The binder covers a surface of loops and short strand segments on the PilZ domain of the flagellar brake protein YcgR from Leptothrix cholodnii. Prolines and leucines lie there among threonines and acidic side chains.

Target sequence: QRRDGFRVRPVGHACPELQLRVSGPTDTELTLRVLDLSHGGLALFLPDDQPALPVGTSVRAARLALDPLTQVQVALRVVHVAPLKESAHGSRLGCEIEGLSGVASRTLQRYID

Starting antibody Fv: VH: EVQLVQSGAEVKKPGASVKVSCKASGYTFTDYFIHWVRQAPGQGLEWIGGINPENGKAYYRRKFQGRVTMTADTSTSTVYMELSSLRSEDTAVYYCARYLGKSSKDKNAFGYWGQGTLVTVSS VL: DVQVTQSPSSLSASVGDRVTITCRSSQSSSFSNPPKIVSWYLHKPGKAPQLLIYDASTRASGVPDRFSGSGSGTDFTLTISSLQPEDFATYYCLQVYGLGLTFGQGTKVEIK

Predicted starting complex, target first:
């Protein structure tokens, strides 16, 4: 498992965000905060006012906003769901990143480093 | 014609479980989510969650997570909602519902409803 | 948690009256662009809810033209231009927020 590798948590600025459309009960786009990030995966914050996303949920064309000038397109699959501390009012969604282009992969790696 | 036909009324004691069925006909069962909505006495309508019969994945309002399970049986075109650890405030009429259609304008609007199932939880 | 508030909670009216019901939502921090998808339902005891309006302003098939919907952003309105005896019922709006759906608390329209 690649999770013990490098993780990045931004400080002093808005966290990276992910814009996604889930094939779920409604037809909407969500913008979710990224809790941590590695080359092969990321974790998302899902607020408690949303229904739970089941493990196996796939997102083919999510847009990962690393900062105001840098966005990459990723595909994701939810592989893990865990509650966060009660005071956070949400859950951590662990996701695998699928289908990075060469440009997107280099951009993501540069941000992580 | 699209029809959603639900199982009959249930009387349960606190702590028990109830399983309500919703049999669909008149359309391709796997093409649409089936949602569940309830109304407790003197209260408004409350969305519980929904299930995609094509892949069996269900989505629950957080307040029901852990107590509700939705399943689909494609061989009978039937969705089930099971609610466990019943409490008196779970007394309600439970409805299954389907969106009006597939288009972006027809989604998210419940055009078809089951007749409702009264579940009574009393000690 | 997203709240959807209807106004009024109840009203008394006579046949022929014009009735206006509003549906207002709180903003959710889960979205950058809150959805503007609103539908309206009529509900009578012992019967399933009936869809009246979807996509904020489109009448469902078979719904009389005295029912109309309007609004945008967080504020939406259902109007009944001339109340008929069969229109005495409880009305609900439904709004989409992210992956979930939230009904308003309902507006009971009673005969005066």
């Amino acid at each position: 498992q690649r999770r013990d590798g490098f993780r990045v948590r931004p400080v002093g600025h808005a966290c990276p965000e992910l814009q996604l459309r889930v094939s779920g009960p409604t037809d909407t786009e969500l913008t979710l905060r990224v809790l941590d990030l590695s080359h092969g995966g990321l974790a998302l914050f899902l607020p408690d006012d949303q229904p739970a996303l089941p493990v196996g949920t796939s997102v083919r064309a999510a847009r990962l906003a690393l900062d105001p000038l840098t966005q990459v397109q990723v595909a994701l699959r939810v592989v893990h769901v865990a509650p966060l501390k009660e005071s956070a009012h949400g859950s951590r969604l662990g996701c695998e990143i699928e289908g990075l282009s060469g440009v997107a992969s280099r951009t993501l790696q540069r941000y992580i480093d | 014609e699209v029809q959603l036909v639900q199982s009959g009324a249930e009387v349960k004691k606190p702590g028990a479980s109830v399983k309500v069925s919703c049999k669909a006909s008149g359309y391709t069962f796997t093409d649409y989510f089936i949602h569940w909505v309830r109304q407790a006495p003197g209260q408004g309508l409350e969305w519980i969650g929904g299930i995609n019969p094509e892949n069996g994945k269900a989505y629950y309002r957080r307040k029901f997570q852990g107590r509700v399970t939705m399943t689909a049986d494609t061989s009978t075109s039937t969705v089930y909602m099971e609610l466990s650890s019943l409490r008196s405030e779970d007394t309600a009429v439970y409805y299954c519902a389907r969106y009006l259609g597939k288009s972006s304008k027809d989604k998210n609007a419940f055009g078809y409803w089951g007749q409702g199932t009264l579940v009574t939880v009393s000690s | 948690d997203v709240q959807v508030t209807q106004s009024p909670s109840s009203l008394s009216a006579s046949v022929g009256d014009r009735v206006t019901i509003t549906c207002r939502s709180s903003q959710s921090s889960s979205f950058s662009n809150p959805p503007k998808i609103v539908s309206w339902y009529l509900h009578k005891p012992g019967k399933a809810p009936q869809l009246l309006i979807y996509d904020a302003s489109t009448r469902a098939s078979g719904v009389p033209d005295r029912f109309s919907g309007s609004g945008s952003g967080t504020d939406f309105t259902l109007t009944i231009s001339s109340l008929q005896p069969e229109d005495f019922a409880t009305y609900y709006c439904l709004q989409v927020y992210g992956l979930g759906l939230t009904f308003g608390q309902g507006t009971k329209v009673e005969i005066k």

Binder residues are marked HC (heavy chain) or LC (light chain) and numbered sequentially along each chain; unmarked residues belong to the target. All structures and outcomes here come from computation, not measurement. Each variant is built on the best design so far, the incumbent, and compared with it.

## Variant 1

HC F33 rests on G24 and P25, LC Y97 and LC G100 graze Q50, and LC T58 has no steady contact. What do HC F33Y with LC T58N, Y97H and G100L do?

The predicted effect is negative. HC Y33 adds hydrogen bonds to the S23 and G24 backbone, but the binder shifts, and HC Y59 and HC R62 each lose one. The losses may outweigh the gains.

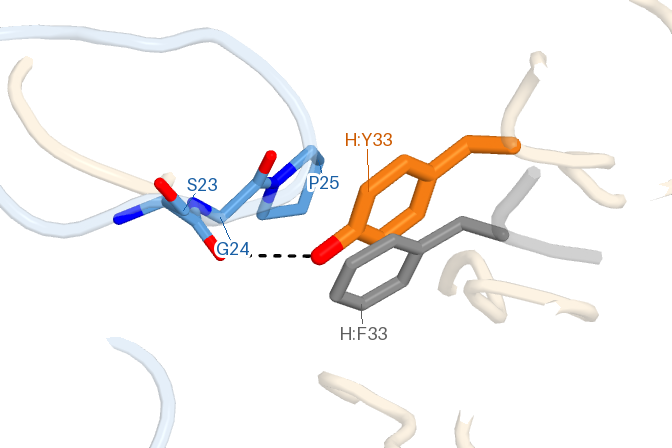
HC F33Y beside S23, G24 and P25, with the old side chain gray, the new one orange and target residues blue. Each close-up shows one of several predicted models, with close polar atoms joined by dashes; the discussion ignores those that don't recur across predictions.

## Variant 2

LC L99 nestles among V22, L30, P51 and L53, and LC S32 hydrogen-bonds to T31. HC K57 brushes V55, and LC Y97 brushes Q50. How do HC K57D with LC S32R, Y97H and L99E fare?

This is expected to be a far weaker binder. No reliable pose emerges, but placing a charge in a hydrophobic patch is a plausible cause.

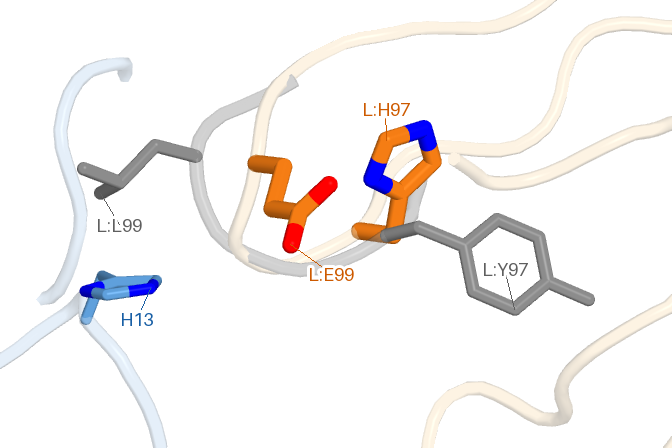
LC L99E and Y97H, overlaid, with target H13.

## Variant 3

The LC G98 backbone hydrogen-bonds to T26 and T28, on the loop that HC F33 covers and HC N108 skims. What follows from HC F33S and N108H with LC Y97H and G98E?

The predicted effect is strongly negative, and the binder's placement is uncertain. Glycine's close approach to the loop may leave no room for a side chain.

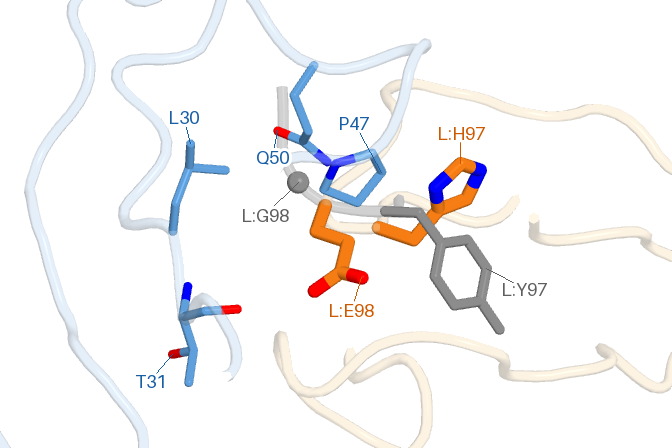
LC G98E and Y97H, overlaid, with target L30, T31, P47 and Q50.

## Variant 4

HC F33 covers G24 and P25, while HC K57, LC F31 and LC G100 make only glancing contact. What about HC F33S and K57Q with LC F31Y and G100L?

Predicted binding is about the same, so the starting design stays. In a shifted pose, HC S33 bonds to the P25 backbone and LC Y31 meets H13 and R33, perhaps offsetting HC W47's departure from P25 and P51.

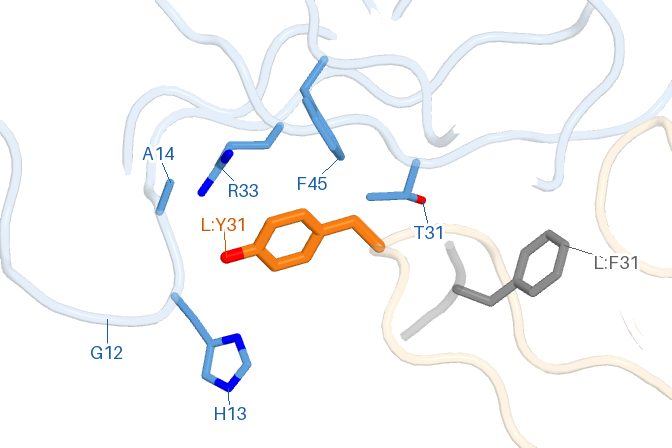
LC F31Y, overlaid, with target H13, R33 and F45.

## Variant 5

HC K57 grazes V55 and LC F31 grazes Q50; HC S104 and LC N33 lack steady partners. What comes of HC K57Q and S104R with LC F31Y and N33S?

The variant is expected to be a stronger binder and becomes the incumbent. HC Q57 lies against P54 and LC Y31 against L30. Firmer packing may explain the gain, though no swap is isolated.

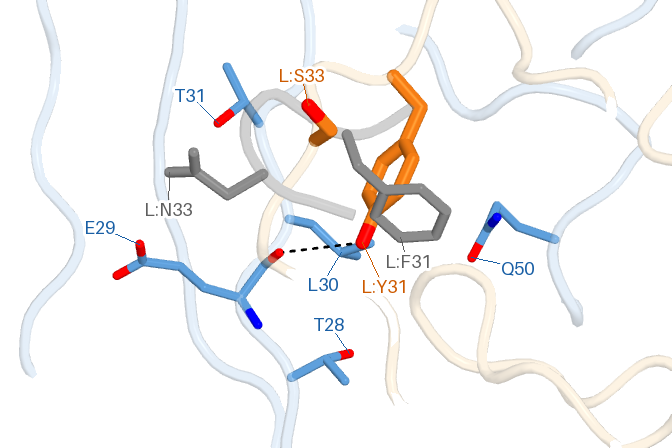
LC F31Y and N33S with target L30, T31 and Q50.

## Variant 6

HC Y59 covers G24 and P25. The LC Y97 backbone bonds to Q50, and that of LC G98 to T26 and T28; LC S30 is free. How do HC Y59N with LC S30W, Y97L and G98Q compare?

A much weaker binder is expected, with no dependable pose. Losing aromatic packing or crowding the glycine site could be responsible.

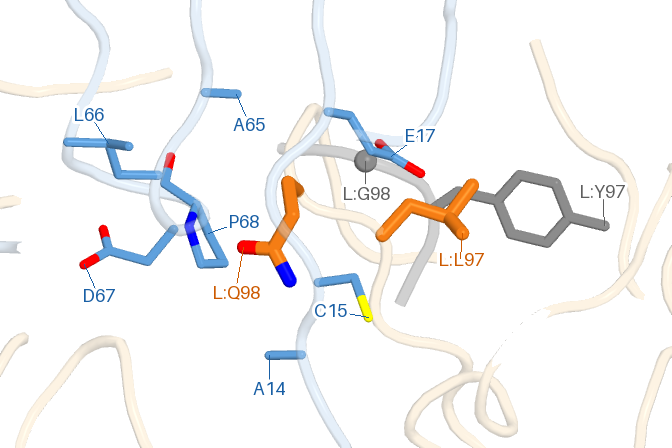
LC G98Q and Y97L, overlaid, with target A14, E17 and L66.

## Variant 7

HC Q57 touches P54, HC Y99 bonds to the P25 backbone, LC P34 skims E29, and LC S30 is free. What do HC Q57N and Y99T with LC S30P and P34S do?

The predicted effect is neutral, and the incumbent stays. HC N57 still reaches P54, while HC T99 loses contact, suggesting that the tyrosine's bond is dispensable.

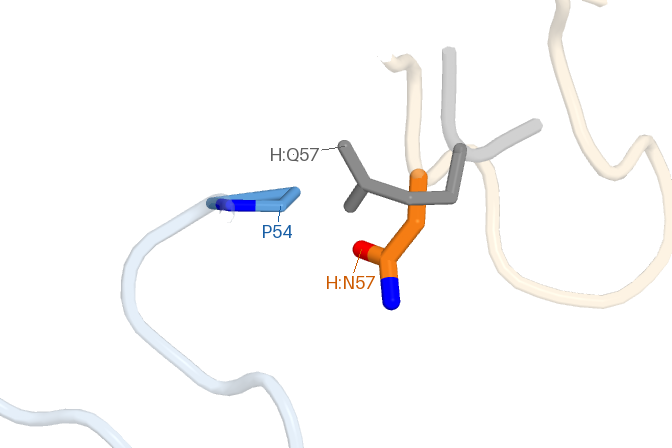
HC Q57N with target P54.

## Variant 8

LC S32 sits against T31 and LC L101 against T26, while LC G100 skims T26, Q50 and P51. What happens with LC S32L, G100L and L101P?

The predicted effect is sharply negative. Both new leucines find packing partners, but LC P101 hardly reaches T26 and LC G98 loses its bond there. A loosened hold on that loop may be the cost.

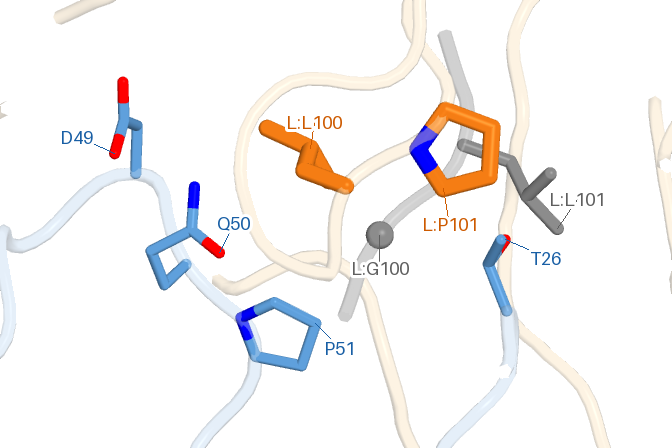
LC G100L and L101P with target T26, D49 and P51.

## Variant 9

LC Y31 contacts L30, LC S32 contacts T31, LC V96 meets T26 and T28, and LC L99 fills the hydrophobic patch. How do LC Y31R, S32H, V96Y and L99S fare?

This is expected to be a far weaker binder. Without a trustworthy pose the cause is uncertain, but serine is probably too small and polar for the patch.

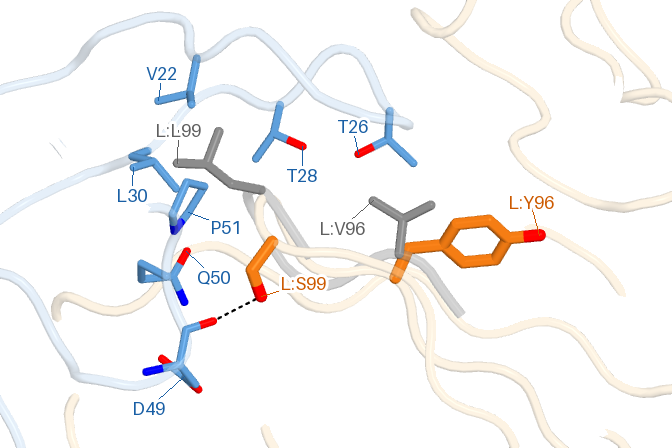
LC L99S and V96Y with target V22, T26, L30 and P51.

## Variant 10

LC S32 touches T31, LC L101 touches T26, and LC P34 and LC G100 only graze the target. What results from LC S32L, P34S, G100L and L101P?

The predicted effect is slightly positive, and all four swaps carry forward. LC L32 settles against target L32, P47 and Q50, LC L100 meets P51, and LC P101 holds T26. Only LC P34S separates this from variant 8, so removing that rigid proline may let the other swaps fit.

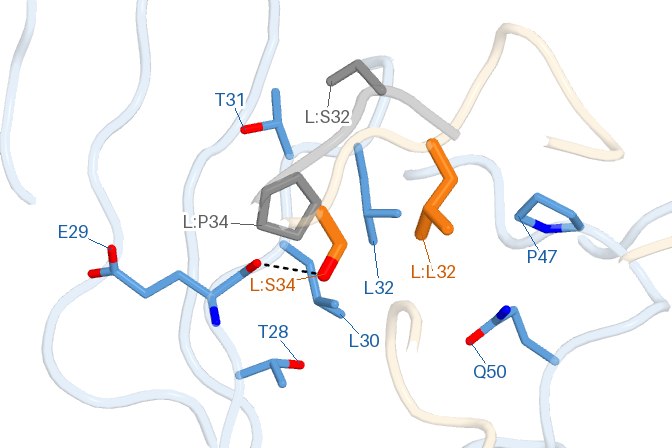
LC S32L and P34S, overlaid, with target E29, L32, P47 and Q50.

## Variant 11

HC N108 bonds to the D27 backbone, while LC V96 and LC P101 both touch T26. What about HC N108H with LC V96I and P101L?

A weaker binder is expected. HC H108 bonds to the T26 backbone instead, and both LC positions keep their contact. Losses elsewhere, at HC W47 and HC Y59, may matter more.

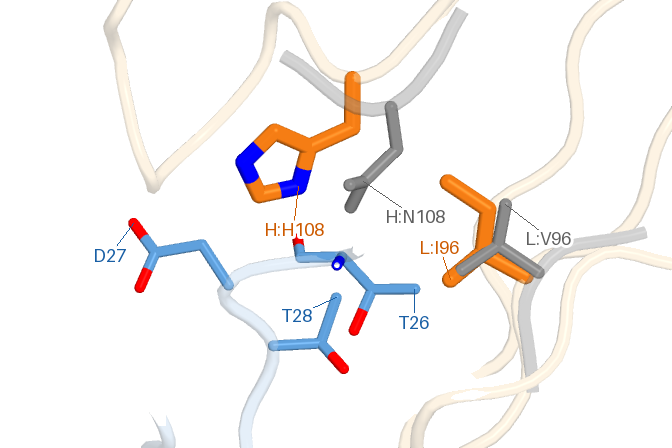
HC N108H and LC V96I with target T26, D27 and T28.

## Variant 12

HC F33, HC N108 and LC P101 all touch the loop from G24 to D27. Where do HC F33T and N108Y with LC P101S lead?

Predicted binding is essentially unchanged, and the incumbent remains. HC T33 bonds to the P25 backbone and HC Y108 to D27, but HC W47 leaves P25 and P51, possibly an even trade.

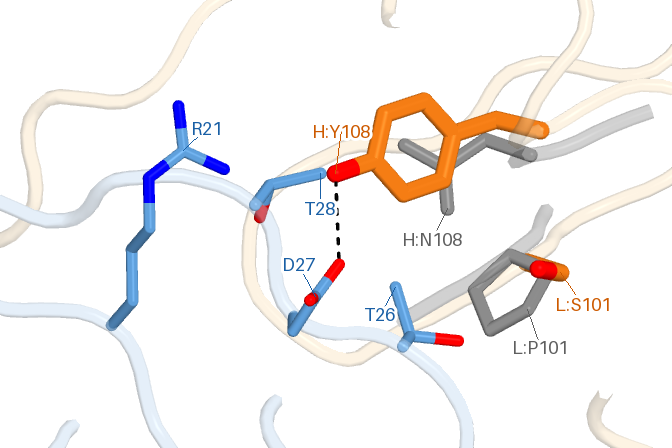
HC N108Y and LC P101S with target T26, D27 and T28.

## Variant 13

HC Q57 rests on P54 and LC S29 on P47; LC S34 skims T28 through L30, and LC S30 is free. What do HC Q57K with LC S29L, S30P and S34P do?

The predicted effect is strongly negative, with no reliable pose. Restoring LC P34 is a likely contributor, given the contrast between variants 8 and 10.

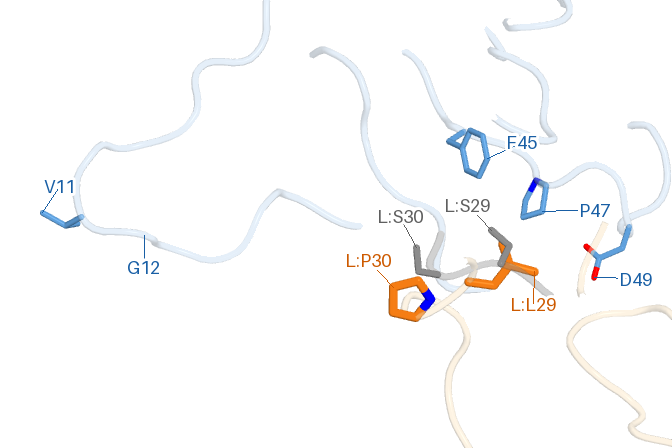
LC S29L and S30P with target F45, P47 and D49.

## Variant 14

LC S28 brushes D49, LC Y31 lies against R33 and F45, and LC L99 occupies the hydrophobic patch. How do LC S28Y, Y31Q and L99H compare?

The variant is expected to be a much weaker binder. The pose moves, LC Q31 leaves R33 and F45, and LC H99 gives up L30 and L53. Their new bonds to the target backbone seem a poor substitute for that packing.

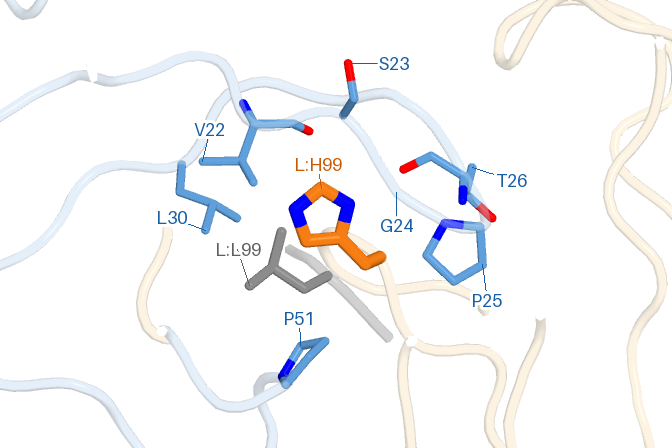
LC L99H with target V22, T26, L30 and P51.

## Variant 15

HC Y99 bonds to the P25 backbone, while HC N52 and HC D106 have no steady contact. What follows from HC N52D, Y99S and D106E?

The predicted effect is slightly positive, making this the incumbent. None of the new residues steadily touches the target, so direct contacts do not explain it. Like-charge pairings of HC K107 with R21 and LC D1 with D49 disappear, although HC R104 now lies against R21.

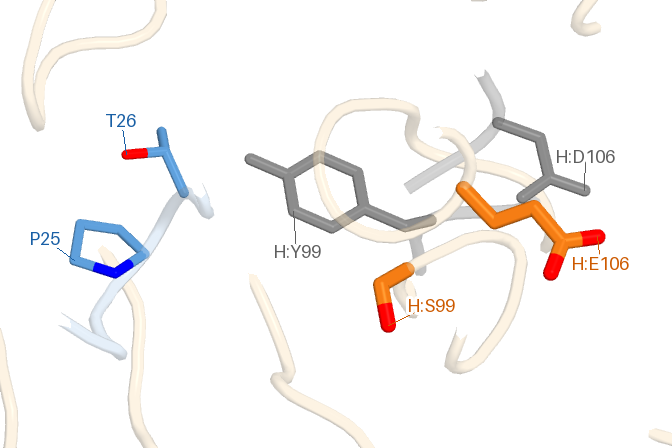
HC Y99S and D106E with target P25 and T26.

## The design and its target

Variant 15 is the best overall and is expected to be a far stronger binder than the start. It combines the swaps of variants 5, 10 and 15.

Its sequence: VH: EVQLVQSGAEVKKPGASVKVSCKASGYTFTDYFIHWVRQAPGQGLEWIGGIDPENGQAYYRRKFQGRVTMTADTSTSTVYMELSSLRSEDTAVYYCARSLGKSRKEKNAFGYWGQGTLVTVSS VL: DVQVTQSPSSLSASVGDRVTITCRSSQSSSYLSSPKIVSWYLHKPGKAPQLLIYDASTRASGVPDRFSGSGSGTDFTLTISSLQPEDFATYYCLQVYGLLPTFGQGTKVEIK

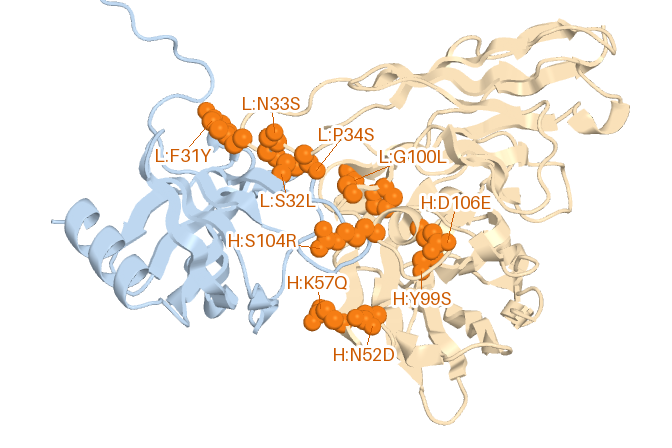
The whole complex, with the target pale blue, the binder pale orange and side chains that differ from the start as orange spheres.

The predictions favor leucine at LC 99 against V22, P51 and L53, and glycine at LC 98, whose backbone bonds to T26 and T28. Every variant replacing either fares far worse, though always alongside other swaps. Aromatic HC W47 and HC Y59 cover the target's prolines, while basic HC R62 and HC K107 pair with D48 and D27.

Around this core, the models favor tyrosine at LC 31, leucines at LC 32 and LC 100 accompanied by serine at LC 34, and an amide at HC 57 against P54. HC 33 and HC 99 appear to tolerate small polar residues.

The predictions argue against polar or charged residues at LC 99, bulky ones at LC 98, and proline at LC 34 once LC L32, LC L100 and LC P101 are present. Extra hydrogen bonds bring no predicted gain in the variants where HC W47 loses its packing.